The target is a transporter from Eubacteriales, and the sequence used may represent just one of its domains. Its binding site comprised a set of strands, an arginine-bearing loop between two of them, and neighbouring helical segments.

Target sequence: MFNLFNQSRANRRPPSGPPPNFVPTKGQGKKMNLNAAPLGGNNPATMAVDPGAIFPCVNRFVYIWPTNGPGFWAFVTFVGRRSIAGWRFGRRGFRYFGMDLRNIEEFFCN

Starting 67-residue minibinder: QSSFEKYYNLDNAASLKFYEDYAEYMLSEIRAPYRRVDPDDPRRRRTLRTVLEDLEEFYEVVRRRLQ

Backbone model:
């Protein structure tokens, strides 16, 4: 049962603990299906990134391999039509971050 | 045709109030960095704009359901 109090804490505050100690192997995750839109005006919904692939990771730690740059752990609190947002883990702890779904090559939902 | 109706519980009043408060909070957290982005850094600006637009869309859907 999802309770409102826990949802508020997960969404407004960084996670209370660090992300998992391991780094998953690329290929163990799921790829974001990023296709160029077809020329000639095809239905863009069939060619756009589907946020449904990453939505089950909401309120969970996710390891993200971006299209440009090194992979990182994040705690995802929002999935929109074209983006995600939440908390990115770095040397100084968690910081708010947001990211376009098209910049995700692969993700591993813990 | 909002994807938010597919994934978020938009039929529960308590959930809607939580989503409203969350969206307002996240918008305040994103608007300040967006205003500070160097206009000559187009990649970061596009990323923050996309996130901001998605949050604004979500916020409007939630507010509409609360009315």
């Amino acid at each position: 049962m999802f309770n409102l109090f826990n949802q508020s804490r997960a969404n407004r505050r960084p996670p209370s603990g660090p992300p998992p100690n391991f780094v998953p192997t690329k290929g163990q995750g799921k790829k974001m299906n990023l296709n160029a839109a077809p020329l000639g005006g095809n239905n863009p919904a069939t060619m756009a990134v589907d946020p449904g692939a990453i939505f089950p990771c909401v309120n969970r730690f996710v390891y993200i391999w971006p299209t440009n740059g090194p992979g990182f752990w994040a705690f995802v609190t929002f999935v929109g039509r074209r983006s995600i947002a939440g908390w990115r883990f770095g040397r100084r702890g968690f910081r708010y971050f947001g990211m376009d779904l098209r910049n995700i090559e692969e993700f591993f939902c813990n | 045709q909002s994807s938010f109706e597919k994934y978020y519980n938009l039929d529960n009043a308590a959930s809607l109030k939580f989503y409203e408060d969350y969206a307002e909070y996240m918008l305040s957290e994103i608007r300040a960095p967006y205003r500070r982005v160097d206009p000559d850094d187009p990649r970061r600006r596009r990323t923050l704009r996309t996130v901001l637009e998605d949050l604004e869309e979500f916020y409007e859907v939630v507010r509409r359901r609360l009315q």

The binder's first helix lay near the target's Phe55 and Gly80, its second ran past Asn11, Arg12 and Tyr96, and its third crossed Phe78 and the loop from Gly80 to Arg82. All structures and effects here were computed rather than measured, by predicting each complex and comparing the interfaces. Each mutant was made from the best design so far, called the parent.

## Mutant 1: the amino terminus

The binder's glutamine 1, which had no stable contact with the target, was changed to serine. Predicted binding was essentially unchanged, and the parent stayed. Serine found no lasting partner either.

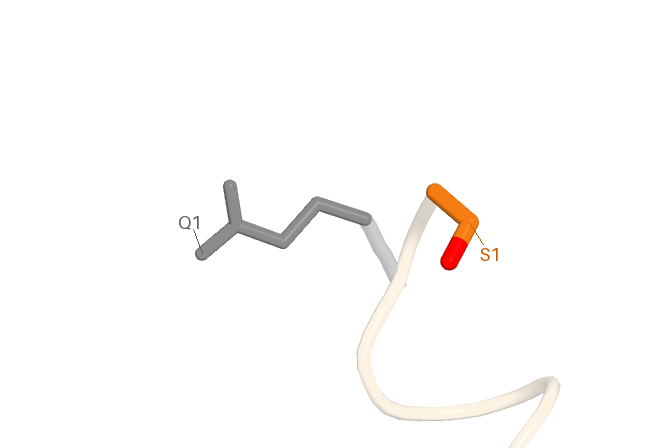
Glutamine 1 to serine, with the old side chain gray and the new one orange; target residues, blue in other close-ups, are too distant to appear. The close-ups each come from a single predicted structure, whose polar contacts are dashed; the text goes by what most predictions agree on, which may be fewer bonds.

## Mutant 2: positions 3 and 18

Serine 3 to phenylalanine, in the first helix, came with phenylalanine 18 to tyrosine, in the second. The serine had only grazed the target's Arg81, while the phenylalanine had rested against Gln7, Ser8 and Asn11. The pair was predicted to improve binding greatly, and this mutant became the parent.

The new Phe3 lay across the target's Pro51, Val79, Gly80 and Arg81, and Tyr18 hydrogen-bonded to the target's Asn11. Burying more surface under a ring and adding a polar partner could both have helped, but neither edit was tested alone.

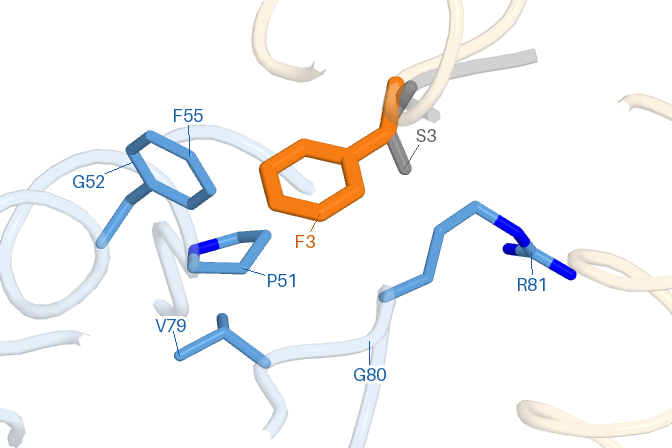
Serine 3 to phenylalanine, beside the target's Pro51, Val79, Gly80 and Arg81.

## Mutant 3: position 54

In the third helix, aspartate 54 was changed to glutamate. The aspartate had hydrogen-bonded to the backbone of the target's Arg81, Arg82 and Ser83 and to the Ser83 side chain, formed a salt bridge with Arg82, and touched Phe78 and Gly80. The mutant was expected to be a weaker binder and was dropped.

Glutamate made the same polar bonds, but the binder's Phe4 lost the target's Gly80, and its Glu57 lost a salt bridge to Arg81. Accommodating the extra methylene probably disturbed the surrounding fit.

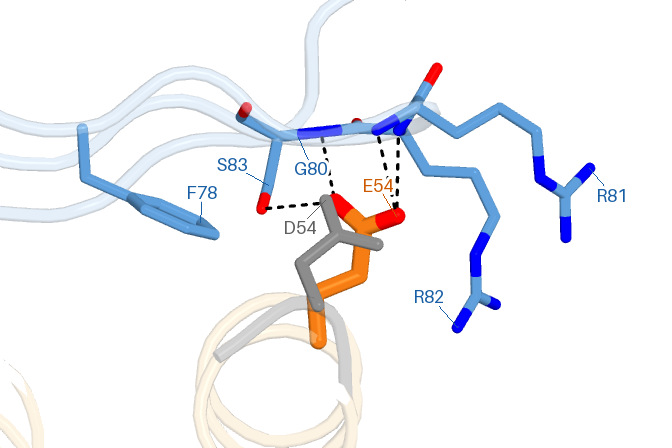
Aspartate 54 to glutamate, with the target's Phe78 and Gly80 through Ser83.

## Mutant 4: position 26

Methionine 26, which leaned from the second helix onto the target's Tyr96, was changed to lysine. This made little difference to predicted binding and was not kept. Lysine still touched Tyr96 and reached the backbone of the target's Asn11, but the binder's Tyr18 lost its hydrogen bond to that residue, perhaps an even trade.

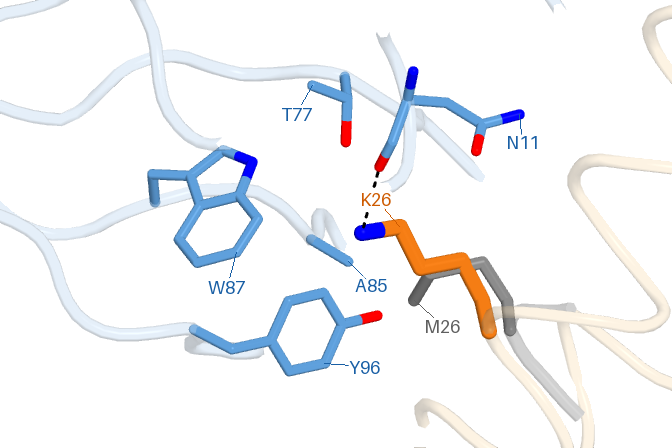
Methionine 26 to lysine, near the target's Asn11, Trp87 and Tyr96.

## Mutant 5: positions 7 and 26

Methionine 26 to lysine was tried again, now with tyrosine 7 to aspartate. In the first helix, Tyr7 had covered the target's Gly52 and Phe55. Together the edits were predicted to impair binding, so the parent stood.

Lys26 behaved as before, while Asp7 reached only the target's Phe55. Since the lysine alone had been neutral, the aspartate was the likelier cause, possibly because a charge is costly to bury against an aromatic ring.

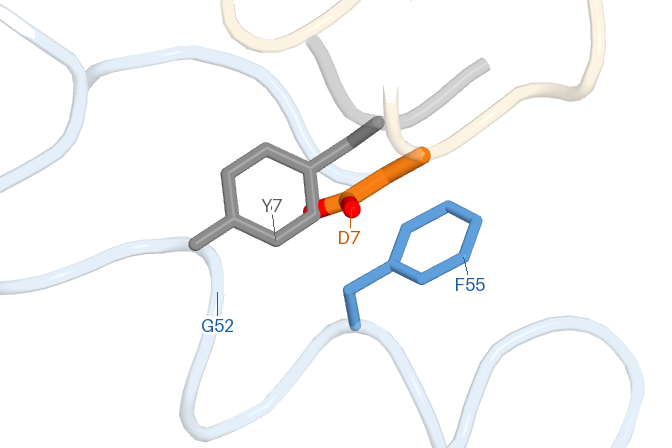
Tyrosine 7 to aspartate, opposite the target's Gly52 and Phe55.

## Mutant 6: position 3

Phenylalanine 3, lying on the target's Pro51 and Val79 through Arg81, was changed to tyrosine. The mutant was expected to bind about as well as the parent, which was retained. The ring kept its contacts and gained a hydrogen bond to the target's Val79 backbone, which may only have repaid the cost of taking the hydroxyl out of water.

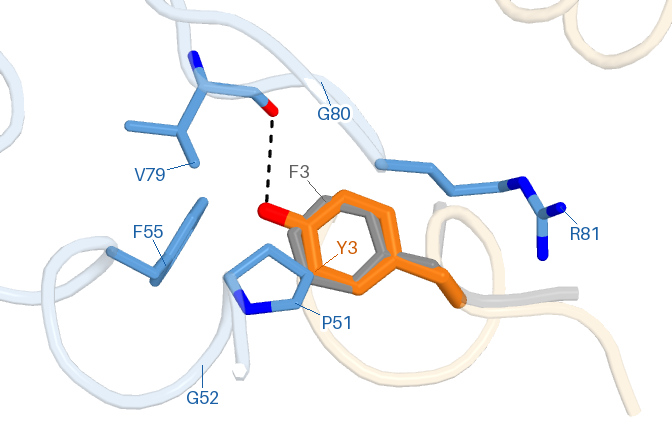
Phenylalanine 3 to tyrosine, with the target's Pro51 and Val79 through Arg81.

## Mutant 7: positions 3 and 58

Phenylalanine 3 to leucine was combined with phenylalanine 58 to leucine. The first ring had spanned the target's Pro51 and Val79 through Arg81; the other, in the third helix, had met the target's Phe78. A weaker binder was predicted, and neither edit was kept.

Leu58 still met that ring, but Leu3 held only the target's Pro51 and Gly80. Reduced coverage was a plausible cause, though either edit could have contributed.

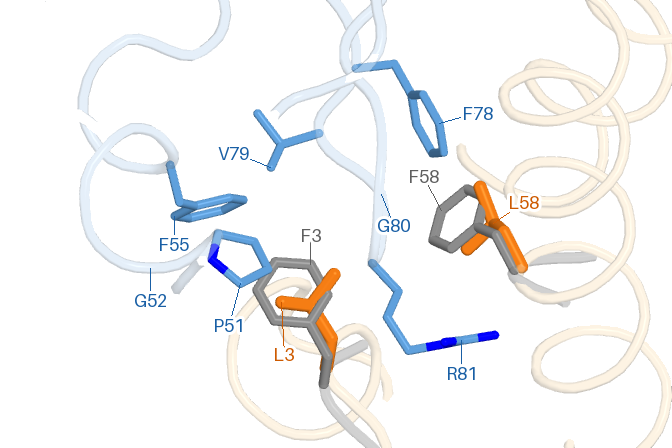
Phenylalanines 3 and 58 to leucine, near the target's Pro51, Phe55 and Phe78 through Arg81.

## Mutant 8: positions 54 and 55

Aspartate 54 to phenylalanine replaced the carboxylate bonded to the target's loop, and leucine 55 to tryptophan enlarged a side chain touching the target's Phe78. The pair was predicted to impair binding severely and was discarded. The binder could not be placed reliably, so no new contacts could be read. Lost polar bonds, added bulk or both may have been responsible.

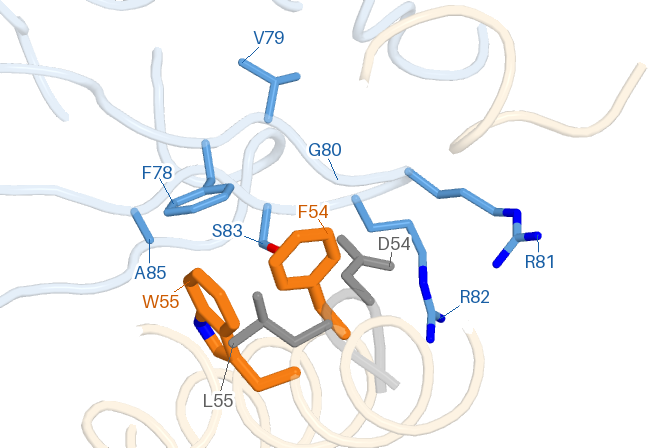
Aspartate 54 to phenylalanine and leucine 55 to tryptophan, with the target's Phe78 through Ser83 and Ala85.

## Mutant 9: positions 4 and 50

Phenylalanine 4 to tryptophan accompanied threonine 50 to valine. The phenylalanine had contacted the target's Phe78 and Gly80 from the first helix, and the threonine the target's Arg82 from the third. No appreciable change in binding was predicted, and the parent remained. Both replacements kept those partners, and Val50 also reached the target's Asp100, suggesting some latitude at these positions.

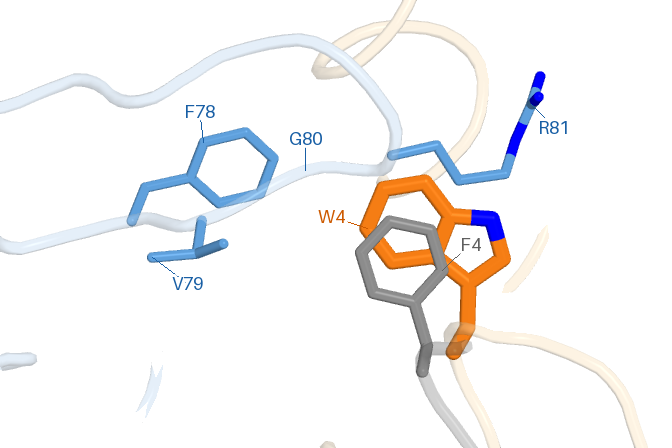
Phenylalanine 4 to tryptophan, beside the target's Phe78 through Arg81.

## Mutant 10: position 54

Aspartate 54 to lysine reversed the charge facing the target's Arg82 and loop backbone. This mutant was expected to be a much weaker binder and was set aside. Its position on the target was too uncertain to assign contacts. Lysine cannot accept hydrogen bonds from backbone amides with its charged amine, and the nearby arginines probably repelled it.

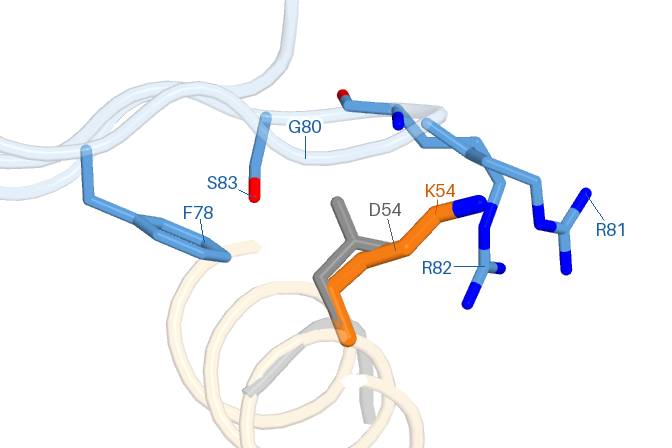
Aspartate 54 to lysine, laid onto the parent's pose, with the target's Phe78 and Gly80 through Ser83.

## Mutant 11: position 22

In the second helix, tyrosine 22 was changed to valine. The tyrosine had touched the target's Asn11, Thr77 and Phe78 and hydrogen-bonded to Thr77. The edit was predicted to improve binding and was carried forward in a new parent.

Valine touched only the target's Asn11, but its neighbours gained. The binder's Asp21 formed a salt bridge with the target's Arg12, while its Tyr25 and Met26 reached the target's Trp87 and Phe78, respectively. Removing the bulky ring may have let the helix settle more comfortably.

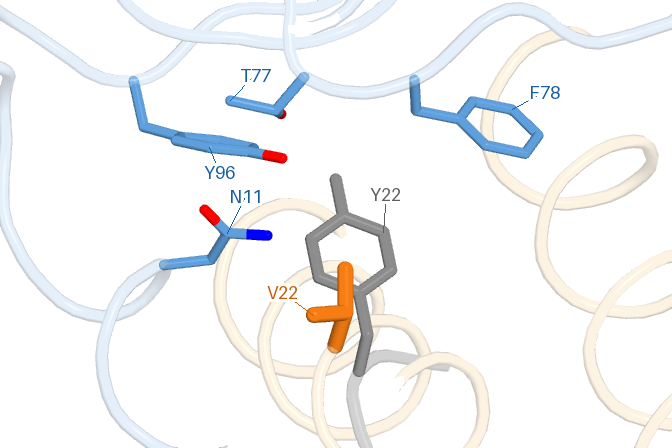
Tyrosine 22 to valine, among the target's Asn11, Thr77, Phe78 and Tyr96.

## Mutant 12: positions 7 and 26

Tyrosine 7 to arginine was paired with methionine 26 to glutamate. The tyrosine had covered the target's Gly52 and Phe55, and the methionine now lay against the target's Phe78 and Tyr96. Predicted binding fell sharply, and both edits were dropped.

Arg7 retained only the target's Phe55. Glu26 hydrogen-bonded to the target's Thr77 and Tyr96 but left Phe78, and the binder's Tyr18, Asp21 and Val22 lost interactions with the target's Asn11 and Arg12. Charges beside aromatic surfaces probably cost more than the new bonds returned, though each edit's share was unresolved.

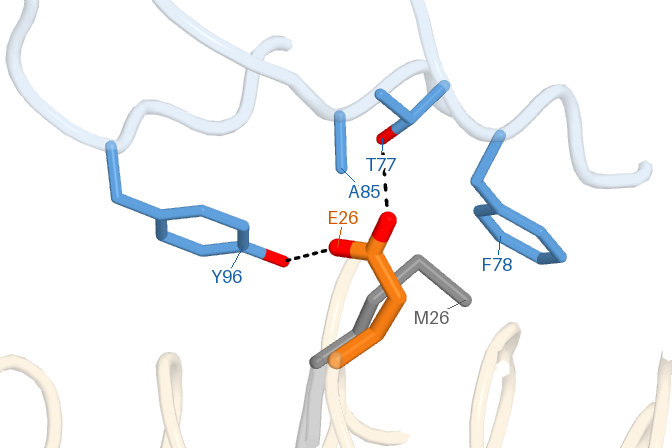
Methionine 26 to glutamate, with the target's Thr77, Phe78, Ala85 and Tyr96.

## Mutant 13: positions 7 and 22

Tyrosine 7 to leucine and valine 22 to leucine altered the side chains on the target's Gly52 and Phe55 and on its Asn11, respectively. Binding was expected to stay about level, so the parent was kept. The leucines held the target's Phe55 and Asn11, apparently adequate nonpolar substitutes, although the binder's Asp21 lost its salt bridge.

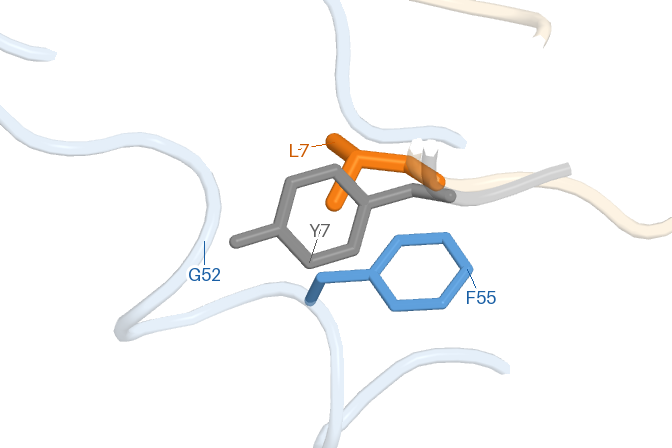
Tyrosine 7 to leucine, beside the target's Gly52 and Phe55.

## Mutant 14: position 8

Tyrosine 8, in the loop after the first helix, was changed to histidine. It had rested on the target's Phe55 and hydrogen-bonded to the Val79 backbone. The edit was predicted to impair binding and was not retained. Histidine kept the ring contact but lacked the hydrogen bond, probably because it was too short. The binder's Asp21 also lost its salt bridge.

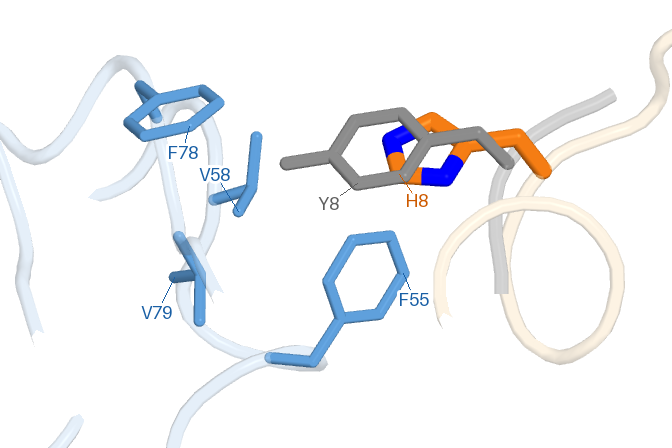
Tyrosine 8 to histidine, with the target's Phe55, Val58, Phe78 and Val79.

## Mutant 15: position 54

Aspartate 54 to alanine removed the carboxylate held by the target's Arg81, Arg82 and Ser83. A far weaker binder was expected, and the parent stayed. Alanine touched only the target's Phe78, and the binder's Phe4 and Val51 lost contacts too. Because alanine added neither bulk nor positive charge, the missing polar network was the likeliest explanation.

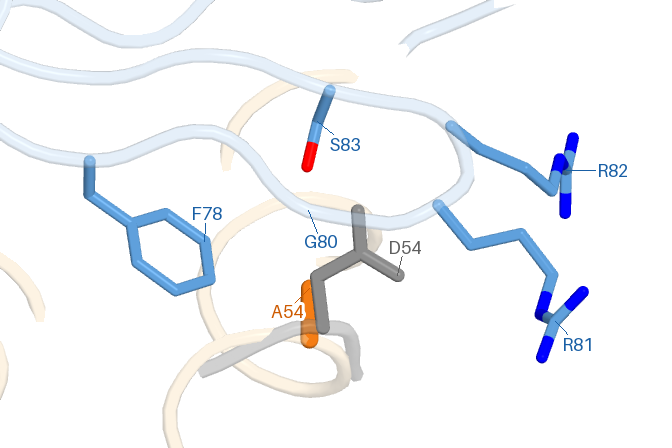
Aspartate 54 to alanine, facing the target's Phe78 and Gly80 through Ser83.

## Mutant 16: position 7

Tyrosine 7, over the target's Gly52 and Phe55, was changed to glutamine. Predicted binding hardly moved, and the edit was left behind. Glutamine kept the Phe55 contact, suggesting that an uncharged side chain could serve without a ring. The binder's Asp21 again lost its salt bridge, which therefore seemed dispensable.

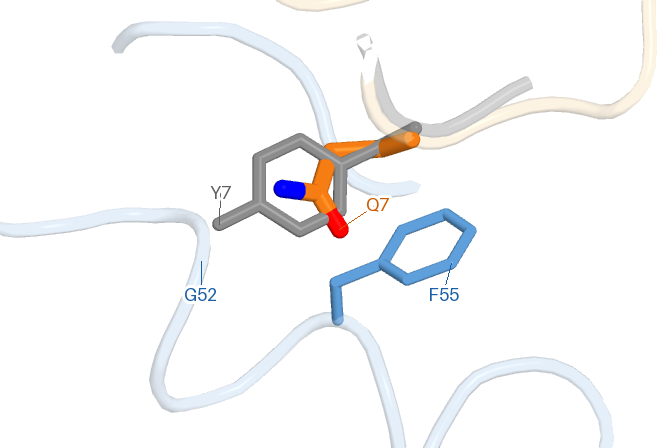
Tyrosine 7 to glutamine, next to the target's Gly52 and Phe55.

## Mutant 17: positions 30 and 53

Isoleucine 30 to phenylalanine, in the second helix, came with glutamate 53 to aspartate, in the third. The isoleucine had touched the target's Tyr96, and the glutamate had paired with the target's Arg82. The mutant was expected to bind much like the parent and did not replace it.

Asp53 kept the salt bridge, and Phe30 spread over the target's Ala85, Tyr96, Phe97 and Gly98. The binder's Tyr25 and Val51 lost contacts, however, perhaps cancelling the gain.

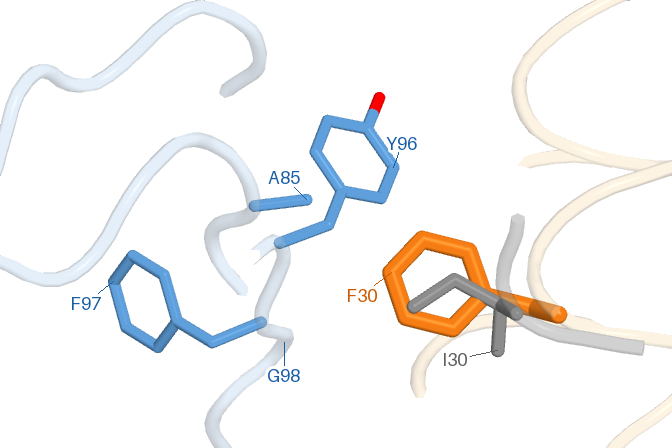
Isoleucine 30 to phenylalanine, with the target's Ala85 and Tyr96 through Gly98.

## The resulting design

The best design was mutant 11, carrying serine 3 to phenylalanine, phenylalanine 18 to tyrosine and tyrosine 22 to valine. It was expected to be a far stronger binder than the starting design, and its interface was modelled with confidence.

Final sequence: QSFFEKYYNLDNAASLKYYEDVAEYMLSEIRAPYRRVDPDDPRRRRTLRTVLEDLEEFYEVVRRRLQ

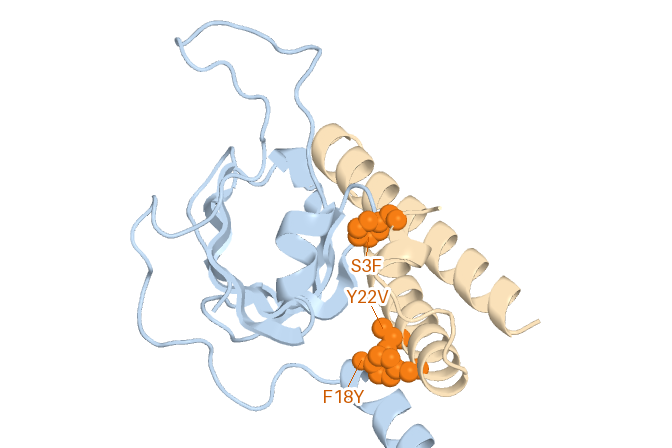
The final complex, with the target pale blue, the binder pale orange and the side chains that differ from the start as orange spheres.

## What the target wants

Above all, the predictions favored aspartate at binder position 54, bonded to the target's Arg81, Arg82 and Ser83. Even glutamate fell short, and every mutant without a carboxylate there fared far worse. They also favored tyrosine at binder position 8, reaching the target's Val79 backbone, and phenylalanine or tyrosine at position 3, although the gain from Phe3 was never separated from that of Tyr18.

In the binder's second helix, a modest aliphatic side chain at position 22 was preferred to tyrosine. Methionine suited position 26, where lysine was tolerated in an earlier parent. Position 7 accepted uncharged replacements against the target's Phe55, whereas charge there, glutamate at 26 and leucines at 3 and 58 appeared only in double mutants predicted to bind more weakly, and so warrant caution. Larger rings at binder positions 4 and 30, each tried with another edit, brought no predicted benefit: a side chain's new contacts had to be weighed against what its neighbours gained or lost.